User: An arginine on a helix of the target, a Stage 0 sporulation protein A homolog from the Terrabacteria group, meets both acidic and nonpolar side chains of my 68-residue minibinder. How do mutations there and elsewhere affect the design?

Target: MALKIFIVDDEQLIIDVLQAYLEREGYEVYSANNGAEALKKIKEQKPDFLILDLMLPDISGEEICRQVRGFSNMPILMLTAKTAEEDRIQGIVIGADDYVTKPFSPREVVVRVQAILRRTGLNQHHQGKFNFNNGDLEIDLPRYEVTVREKVVDLTPIEFKLLAGMAGHPGRVYSRLELLEKVQDDAYEGYERNIDVHIKNLRKKIEVDTRNPSYILTVFGIGYKFGGKSDVTHSPR

Starting binder: SRIPHRSLVDNDADFDNFVDALDVFYQLYMAGASPEVRERRMRRFFRARGMTPAFSEFTLDFAEARVQ

Folding the sequences together gives this model.
Amino acid sequence: MALKIFIVDDEQLIIDVLQAYLEREGYEVYSANNGAEALKKIKEQKPDFLILDLMLPDISGEEICRQVRGFSNMPILMLTAKTAEEDRIQGIVIGADDYVTKPFSPREVVVRVQAILRRTGLNQHHQGKFNFNNGDLEIDLPRYEVTVREKVVDLTPIEFKLLAGMAGHPGRVYSRLELLEKVQDDAYEGYERNIDVHIKNLRKKIEVDTRNPSYILTVFGIGYKFGGKSDVTHSPR
Amino acid sequence: SRIPHRSLVDNDADFDNFVDALDVFYQLYMAGASPEVRERRMRRFFRARGMTPAFSEFTLDFAEARVQ
Repeated sequence: MALKIFIVDDEQLIIDVLQAYLEREGYEVYSANNGAEALKKIKEQKPDFLILDLMLPDISGEEICRQVRGFSNMPILMLTAKTAEEDRIQGIVIGADDYVTKPFSPREVVVRVQAILRRTGLNQHHQGKFNFNNGDLEIDLPRYEVTVREKVVDLTPIEFKLLAGMAGHPGRVYSRLELLEKVQDDAYEGYERNIDVHIKNLRKKIEVDTRNPSYILTVFGIGYKFGGKSDVTHSPR
Repeated sequence: SRIPHRSLVDNDADFDNFVDALDVFYQLYMAGASPEVRERRMRRFFRARGMTPAFSEFTLDFAEARVQ
């Protein structure tokens, strides 16, 4: 299934240039020239990504972002003339994921869309799925399902949160406290040792050899990191 | 629903030329180039890419319609 990207901009040339670039990358593209039409179509089409001009003729882009956040957590890239740090911070508070300042390069916009989709696991080939090591490990975020070597693996909620959290940032080293904070709604004193037990149990379920892990790697004296190699189609060649 | 831009051309190579042509046109337009300068520069681009006359005319008409 191709990912759906929605573009809101009152300038048709901008829409068409971005649409052409995005279609070349394999995305389905939808658009609107004003805020009212955009909000209606976003609810109907349920896109995976929103590119949103802040300067629309009827409704401010900030207001559109606020309304969209009432019903969706899809990534939002804002197109803006605003460059001040304060304006960027305000956009983050409203729920935008990134900004591109005008005038912009259409290539820059596409690169930022791809980077955000990669970071969230929403690339053009998998809707909310991570794939690693040539399909050896697959994490389906919407279904809360993990497949290892084409077999579904039953993970506890904590095991799934640990795996998904680390796999979202391959190579980043997480301390036990950082991992505890990611998996708990309420912090409990003394639970740091429980992370090691959960990691051990997770390794037993997903590693070929727990003594020589490929996915959940120990960084001695610091914590853990994810060692899987993403299967993104943009392999360098 | 919207008609995909890819459906406007016959093959992937033509689509690549179409995308690149729209980018060139966008850059000219944002730089304030007159319609006459845009046409001259776009026809140079079409010739460099070996685009057919019919495809070149379609592409230029498409782009100009977006700024009229």

Model: That arginine is target R24, and the site also includes target L13, D16, A20 and Y21. All structures and outcomes here are computed by a model that judges predicted interfaces, and none is measured.

User: Binder F15, in helix 1, rests against target A20, E23 and R24. What does F15→D do?

Model: It ranks far worse than the start, and the model cannot place the binder reliably. Aspartate probably fails to replace the ring's broad nonpolar surface, and it would bring a negative charge near target E23.

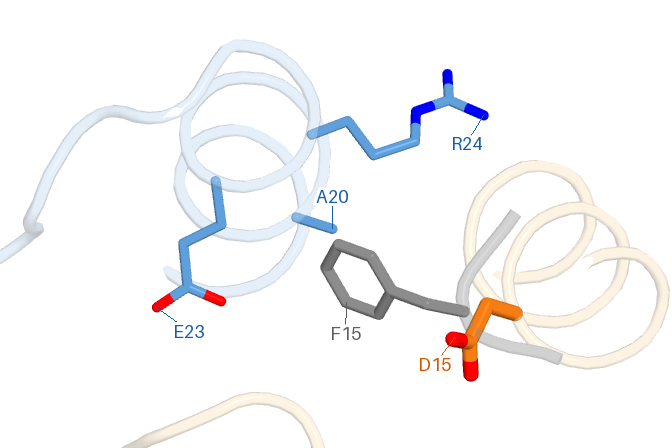
F15→D beside target A20, E23 and R24, with the old side chain gray, the new one orange and target residues blue. Dashes in these pictures mark polar contacts in a single prediction; the discussion ignores those that don't recur across predictions.

User: Binder H5, in the opening loop, hydrogen-bonds to target D16, lies against D16, Q19 and A20, and has a backbone hydrogen bond to E23. What about H5→N?

Model: By the model, this variant is far less likely to bind than the start. No dependable pose emerges. Asparagine is small and polar, so it may cover this patch too poorly.

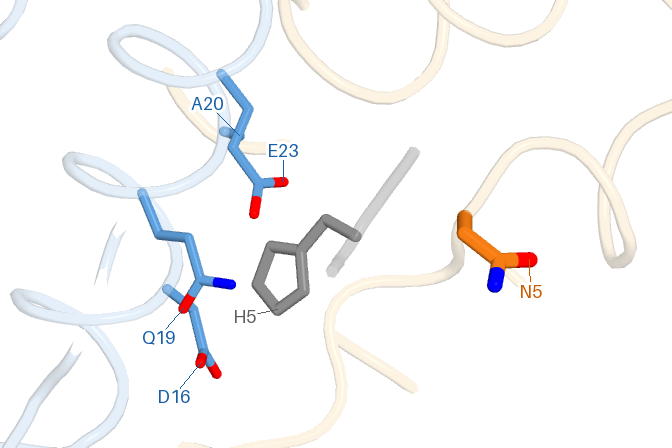
H5→N with target D16, Q19, A20 and E23.

User: Binder L22 in helix 1 grazes target D16, V17 and A20. Binder R66 in helix 3 contacts target Q12 and L13 and forms a salt bridge with D16. How does L22→K/R66→N fare?

Model: It ranks worse than the start. The binder sits differently, with K22 against target P106, and N66 against target P103 and F104, hydrogen-bonding to the F104 backbone. Losing the salt bridge or putting a charge near nonpolar residues could disfavor the original arrangement, but the effects cannot be separated.

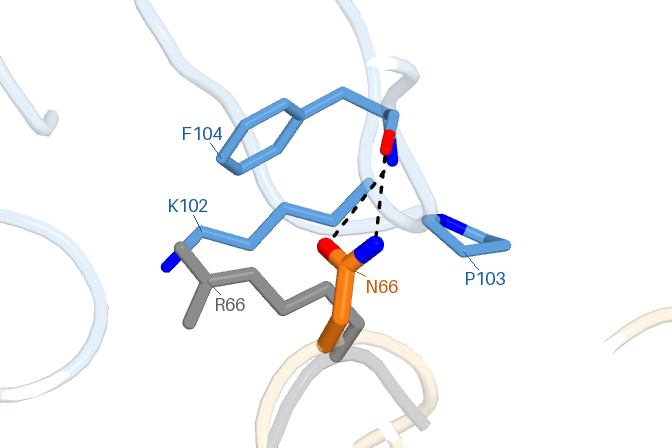
R66→N with target K102, P103 and F104, the old binder overlaid on the new pose.

User: Binder Y26 in helix 1 touches target L13, V17 and P106 and hydrogen-bonds to the F104 backbone. What happens with Y26→W?

Model: The variant ranks worse than the start. Tryptophan keeps those interactions and adds packing against target I14 and F104, so the contacts do not explain the drop.

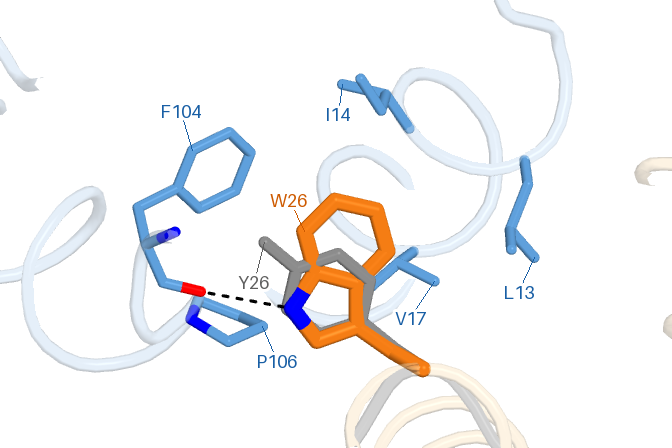
Y26→W with target L13, I14, V17, F104 and P106, the old binder overlaid on the new pose.

User: Binder P4, in the loop, only brushes target Q19 and E23. And P4→Y?

Model: That ranks far worse than the start. Tyrosine makes the same faint contact. Elsewhere, binder Y26 trades target P106 for P103, and binder Q27 gains a hydrogen bond to the target F104 backbone. These shifts offer no clear cause; perhaps proline's rigidity helps shape the loop.

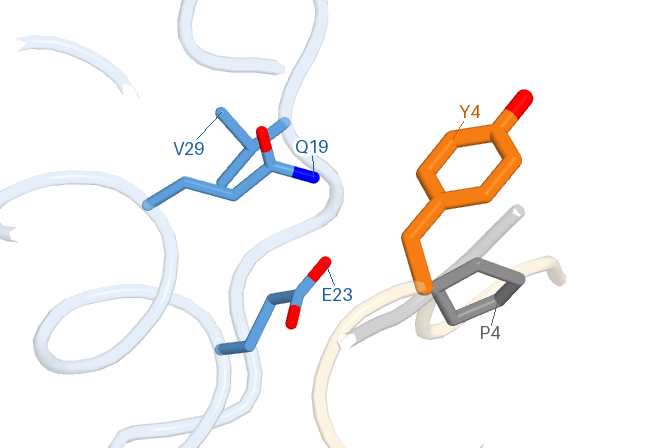
P4→Y with target Q19, E23 and V29, the old binder overlaid on the new pose.

User: Binder S1 and R2, at the start of that loop, have no consistent contact with the target. What comes of S1→E/R2→H?

Model: The model finds it more likely to bind than the start, and it becomes the current lead. Binder H2 lies against target V29 and Y30 and hydrogen-bonds to the V29 backbone, while binder E1 finds no steady partner. Extending the interface to this strand plausibly helps, although neither mutation is tested alone.

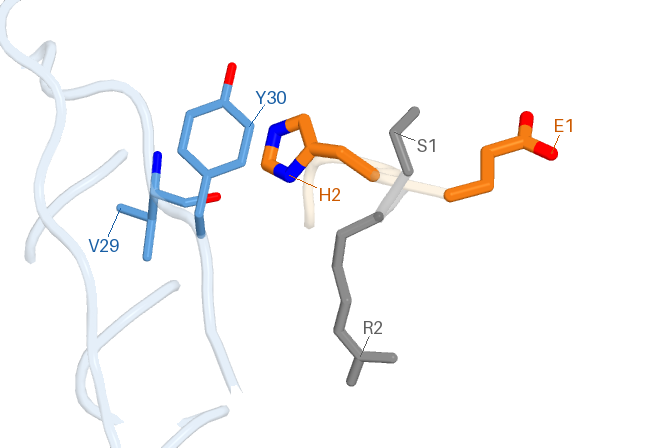
S1→E/R2→H with target V29 and Y30, the old binder overlaid on the new pose.

User: Binder D12 in helix 1 makes no lasting target contact, and binder F62 in helix 3 leans on target D16. What if the current lead takes D12→I/F62→Y?

Model: It ranks far worse, with no trustworthy placement of the binder. Isoleucine might destabilize the beginning of helix 1, or the added hydroxyl might fit poorly at binder position 62. Either or both could be responsible.

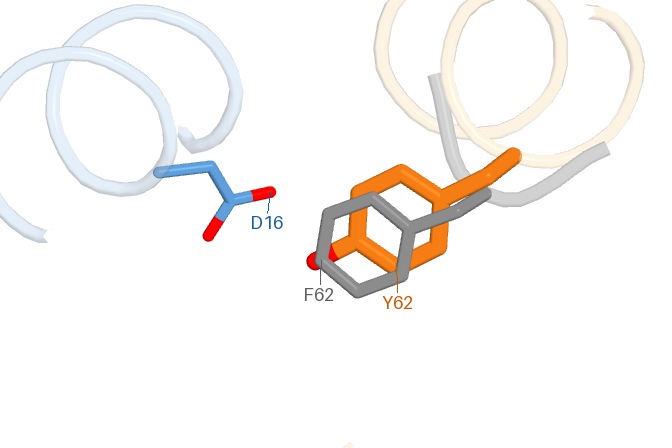
F62→Y with target D16.

User: Binder F25 in helix 1 sits against target L13. How does F25→L compare?

Model: It is less likely to bind than the current lead, by the model. Leucine hardly reaches target L13, which suggests that this position needs the ring's reach as well as its nonpolar character.

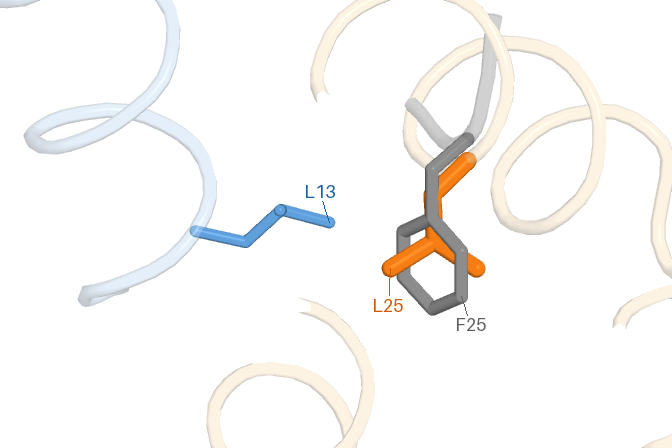
F25→L with target L13.

User: Back to binder L22, with its light contact to target D16, V17 and A20. What does L22→Y give?

Model: A far worse ranking than the current lead. The model settles on no convincing pose, possibly because a bulky ring cannot fit so close to the target helix. Light contact need not mean spare room.

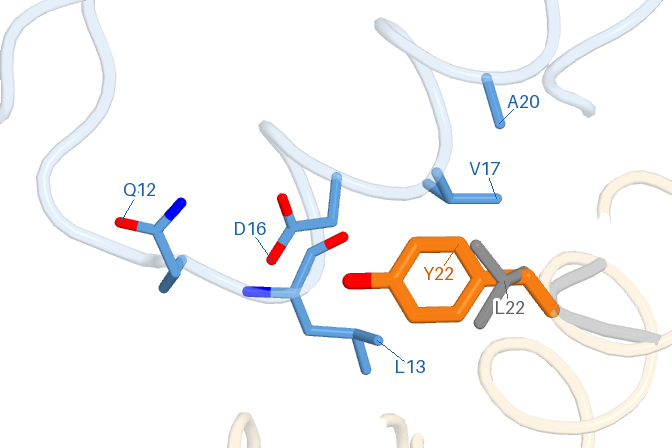
L22→Y with target Q12, L13, D16, V17 and A20, the variant overlaid on the earlier design's pose.

User: Binder V19 in helix 1 contacts target A20, Y21 and R24. What about V19→A?

Model: This ranks better and becomes the current lead, keeping S1→E/R2→H. Alanine still touches target A20 and Y21. Binder D20 takes over from binder D23 in hydrogen-bonding to target Y21, binder L22 settles against target D16, and binder Y26 exchanges target V17 for I14. The smaller side chain may let helix 1 seat more snugly.

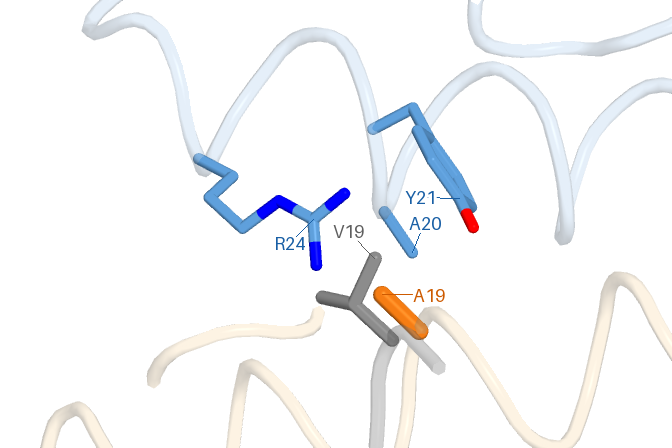
V19→A with target A20, Y21 and R24.

User: Binder L22 now meets target D16 and V17, while binder R66 touches target Q12, L13 and D16 and keeps its salt bridge. How does L22→G/R66→Y do?

Model: The model rates it far less likely to bind than the current lead and gives no reliable pose. Glycine removes a packing side chain and tends to loosen helices, while tyrosine cannot form the salt bridge. Both may contribute.

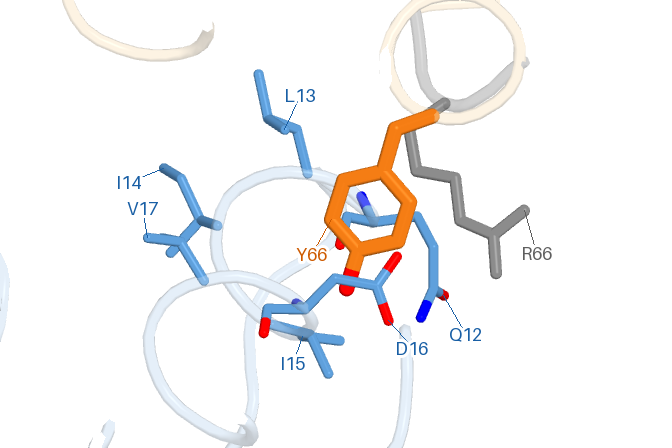
R66→Y with target Q12, L13, I14, I15, D16 and V17, the variant overlaid on the earlier design's pose.

User: Binder I3 in the loop skims target Q19, and binder Y26 now nestles among target L13, I14, P103 and F104. What follows from I3→Q/Y26→I?

Model: The variant ranks far worse than the current lead, and its placement is uncertain. Short, branched isoleucine probably cannot span the target's helix and loop as tyrosine does, though I3→Q may share the blame.

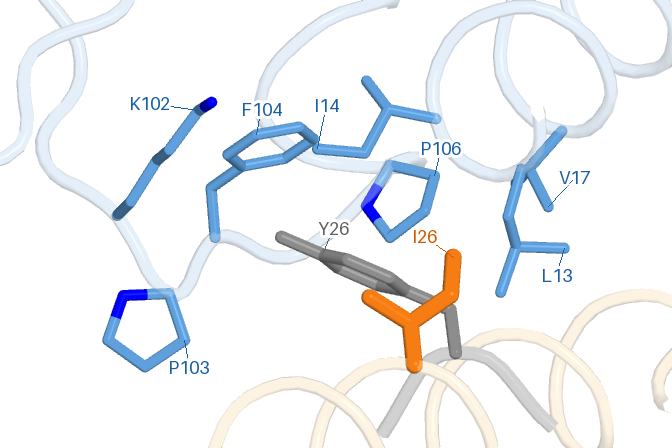
Y26→I with target L13, I14, V17, K102, P103, F104 and P106.

User: Binder H5 has its hydrogen bond to target D16 and its packing along D16, Q19 and A20. What does H5→L do?

Model: It ranks better, so L5 joins E1, H2 and A19 in the current lead. Leucine gives up the hydrogen bond to target D16 but keeps the packing and the backbone hydrogen bond to target E23. Binder A19 gains contact with target R24, and binder R66 loses its packing against target D16. Taken with the asparagine result, this suggests that nonpolar coverage matters more here than side-chain hydrogen bonding.

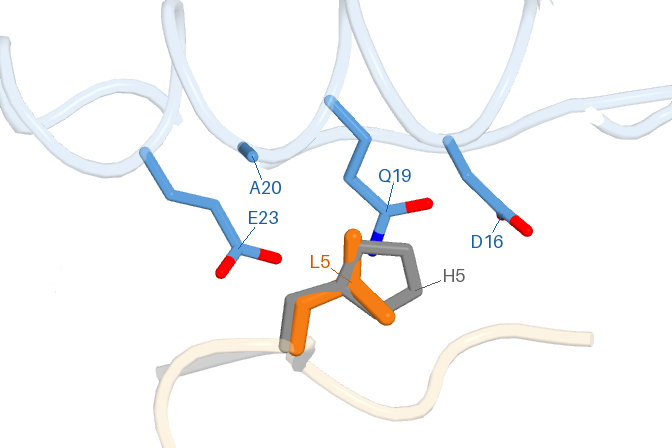
H5→L with target D16, Q19, A20 and E23.

User: In helix 1, the binder's own D16 and D20 form salt bridges with target R24, and D20 also hydrogen-bonds to target Y21. What about D16→P/D20→E?

Model: Binding is less likely than for the current lead, by the model. Binder E20 keeps a salt bridge but lacks the bond to target Y21. Binder P16 scarcely touches target R24, and binder A19 loses its contact there. The looser hold on these residues, or proline's strain on the helix, could explain it.

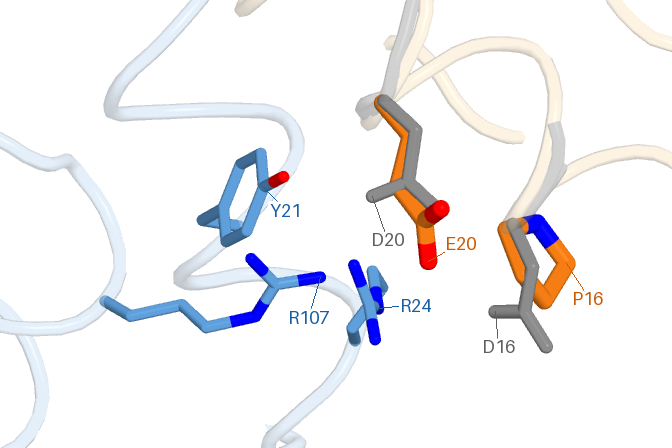
D16→P/D20→E with target Y21, R24 and R107.

User: Binder A19 tucks against target A20, Y21 and R24. How does A19→K rank?

Model: Far worse than the current lead. Lysine touches target Y21 and R24 but comes close to the positive target R107, and binder D20 loses its salt bridge to R24. Repulsion and bulk are the likely problems, consistent with alanine outranking valine.

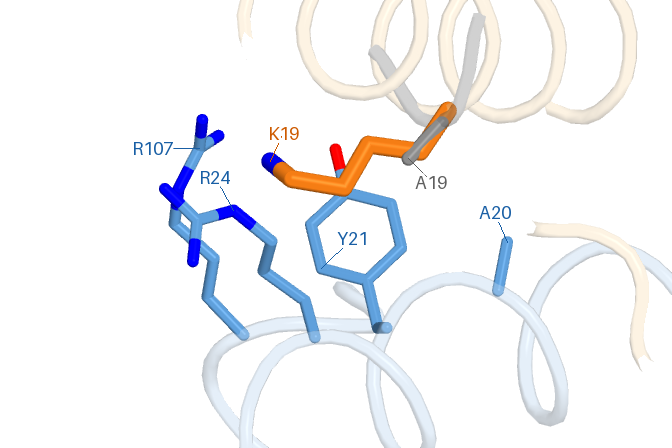
A19→K with target A20, Y21, R24 and R107.

User: Binder D20 links to both target Y21 and R24. What happens with D20→W?

Model: It ranks worse than the current lead. Tryptophan only grazes target Y21 and makes neither the hydrogen bond nor the salt bridge. Binder A19 loses contact with target R24, while binder H2 regains packing against target V29. The lost polar interactions probably outweigh that gain.

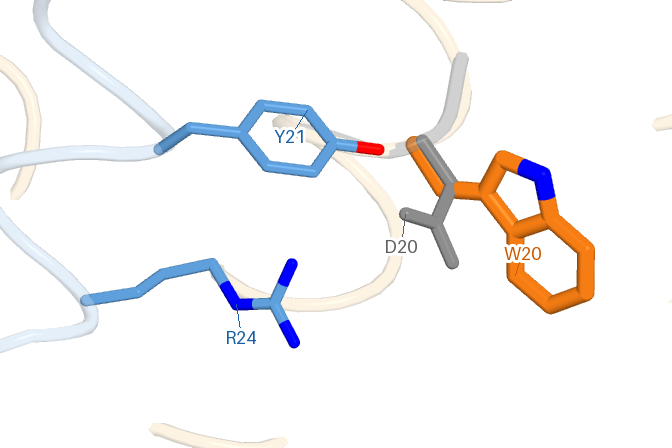
D20→W with target Y21 and R24.

User: Which design is best overall?

Model: The one carrying S1→E/R2→H/H5→L/V19→A. It ranks far better than the start, and the model is confident in its interface.

Best design: EHIPLRSLVDNDADFDNFADALDVFYQLYMAGASPEVRERRMRRFFRARGMTPAFSEFTLDFAEARVQ

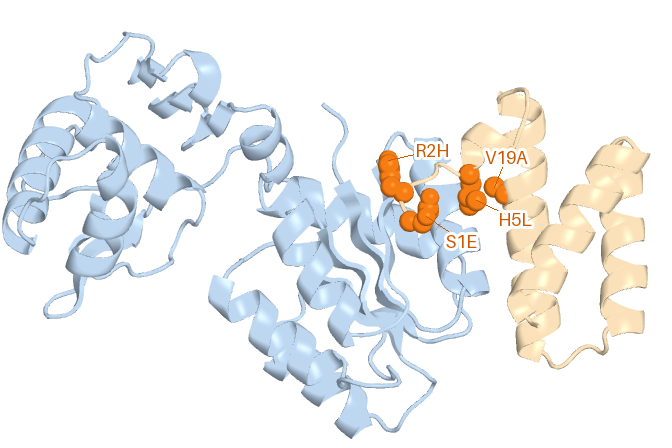
The whole final complex, with the target pale blue, the binder pale orange and side chains that differ from the start as orange spheres.

User: What does this target want from a binder?

Model: The predictions favor nonpolar coverage of the target helix, with side chains sized to fit. Around target A20, that means binder L5, F15 and a small A19, with binder L22 against target D16 and V17. Binder F25 and Y26 supply rings for target L13, and Y26 also reaches the target loop at P103 and F104.

They also favor matched polar partners: binder D16 and D20 for target R24, with D20 bonding to target Y21 too. Binder R66 pairs with target D16, and binder H2 reaches the strand at target V29 and Y30, though the evidence for binder positions 2, 16 and 66 comes only from paired mutations.

The model disfavors small polar residues at binder positions 5 and 15, a long positive side chain at 19, bulky rings at 20 and 22, and tryptophan at 26. It also prefers binder P4 to tyrosine, even though that proline hardly meets the target.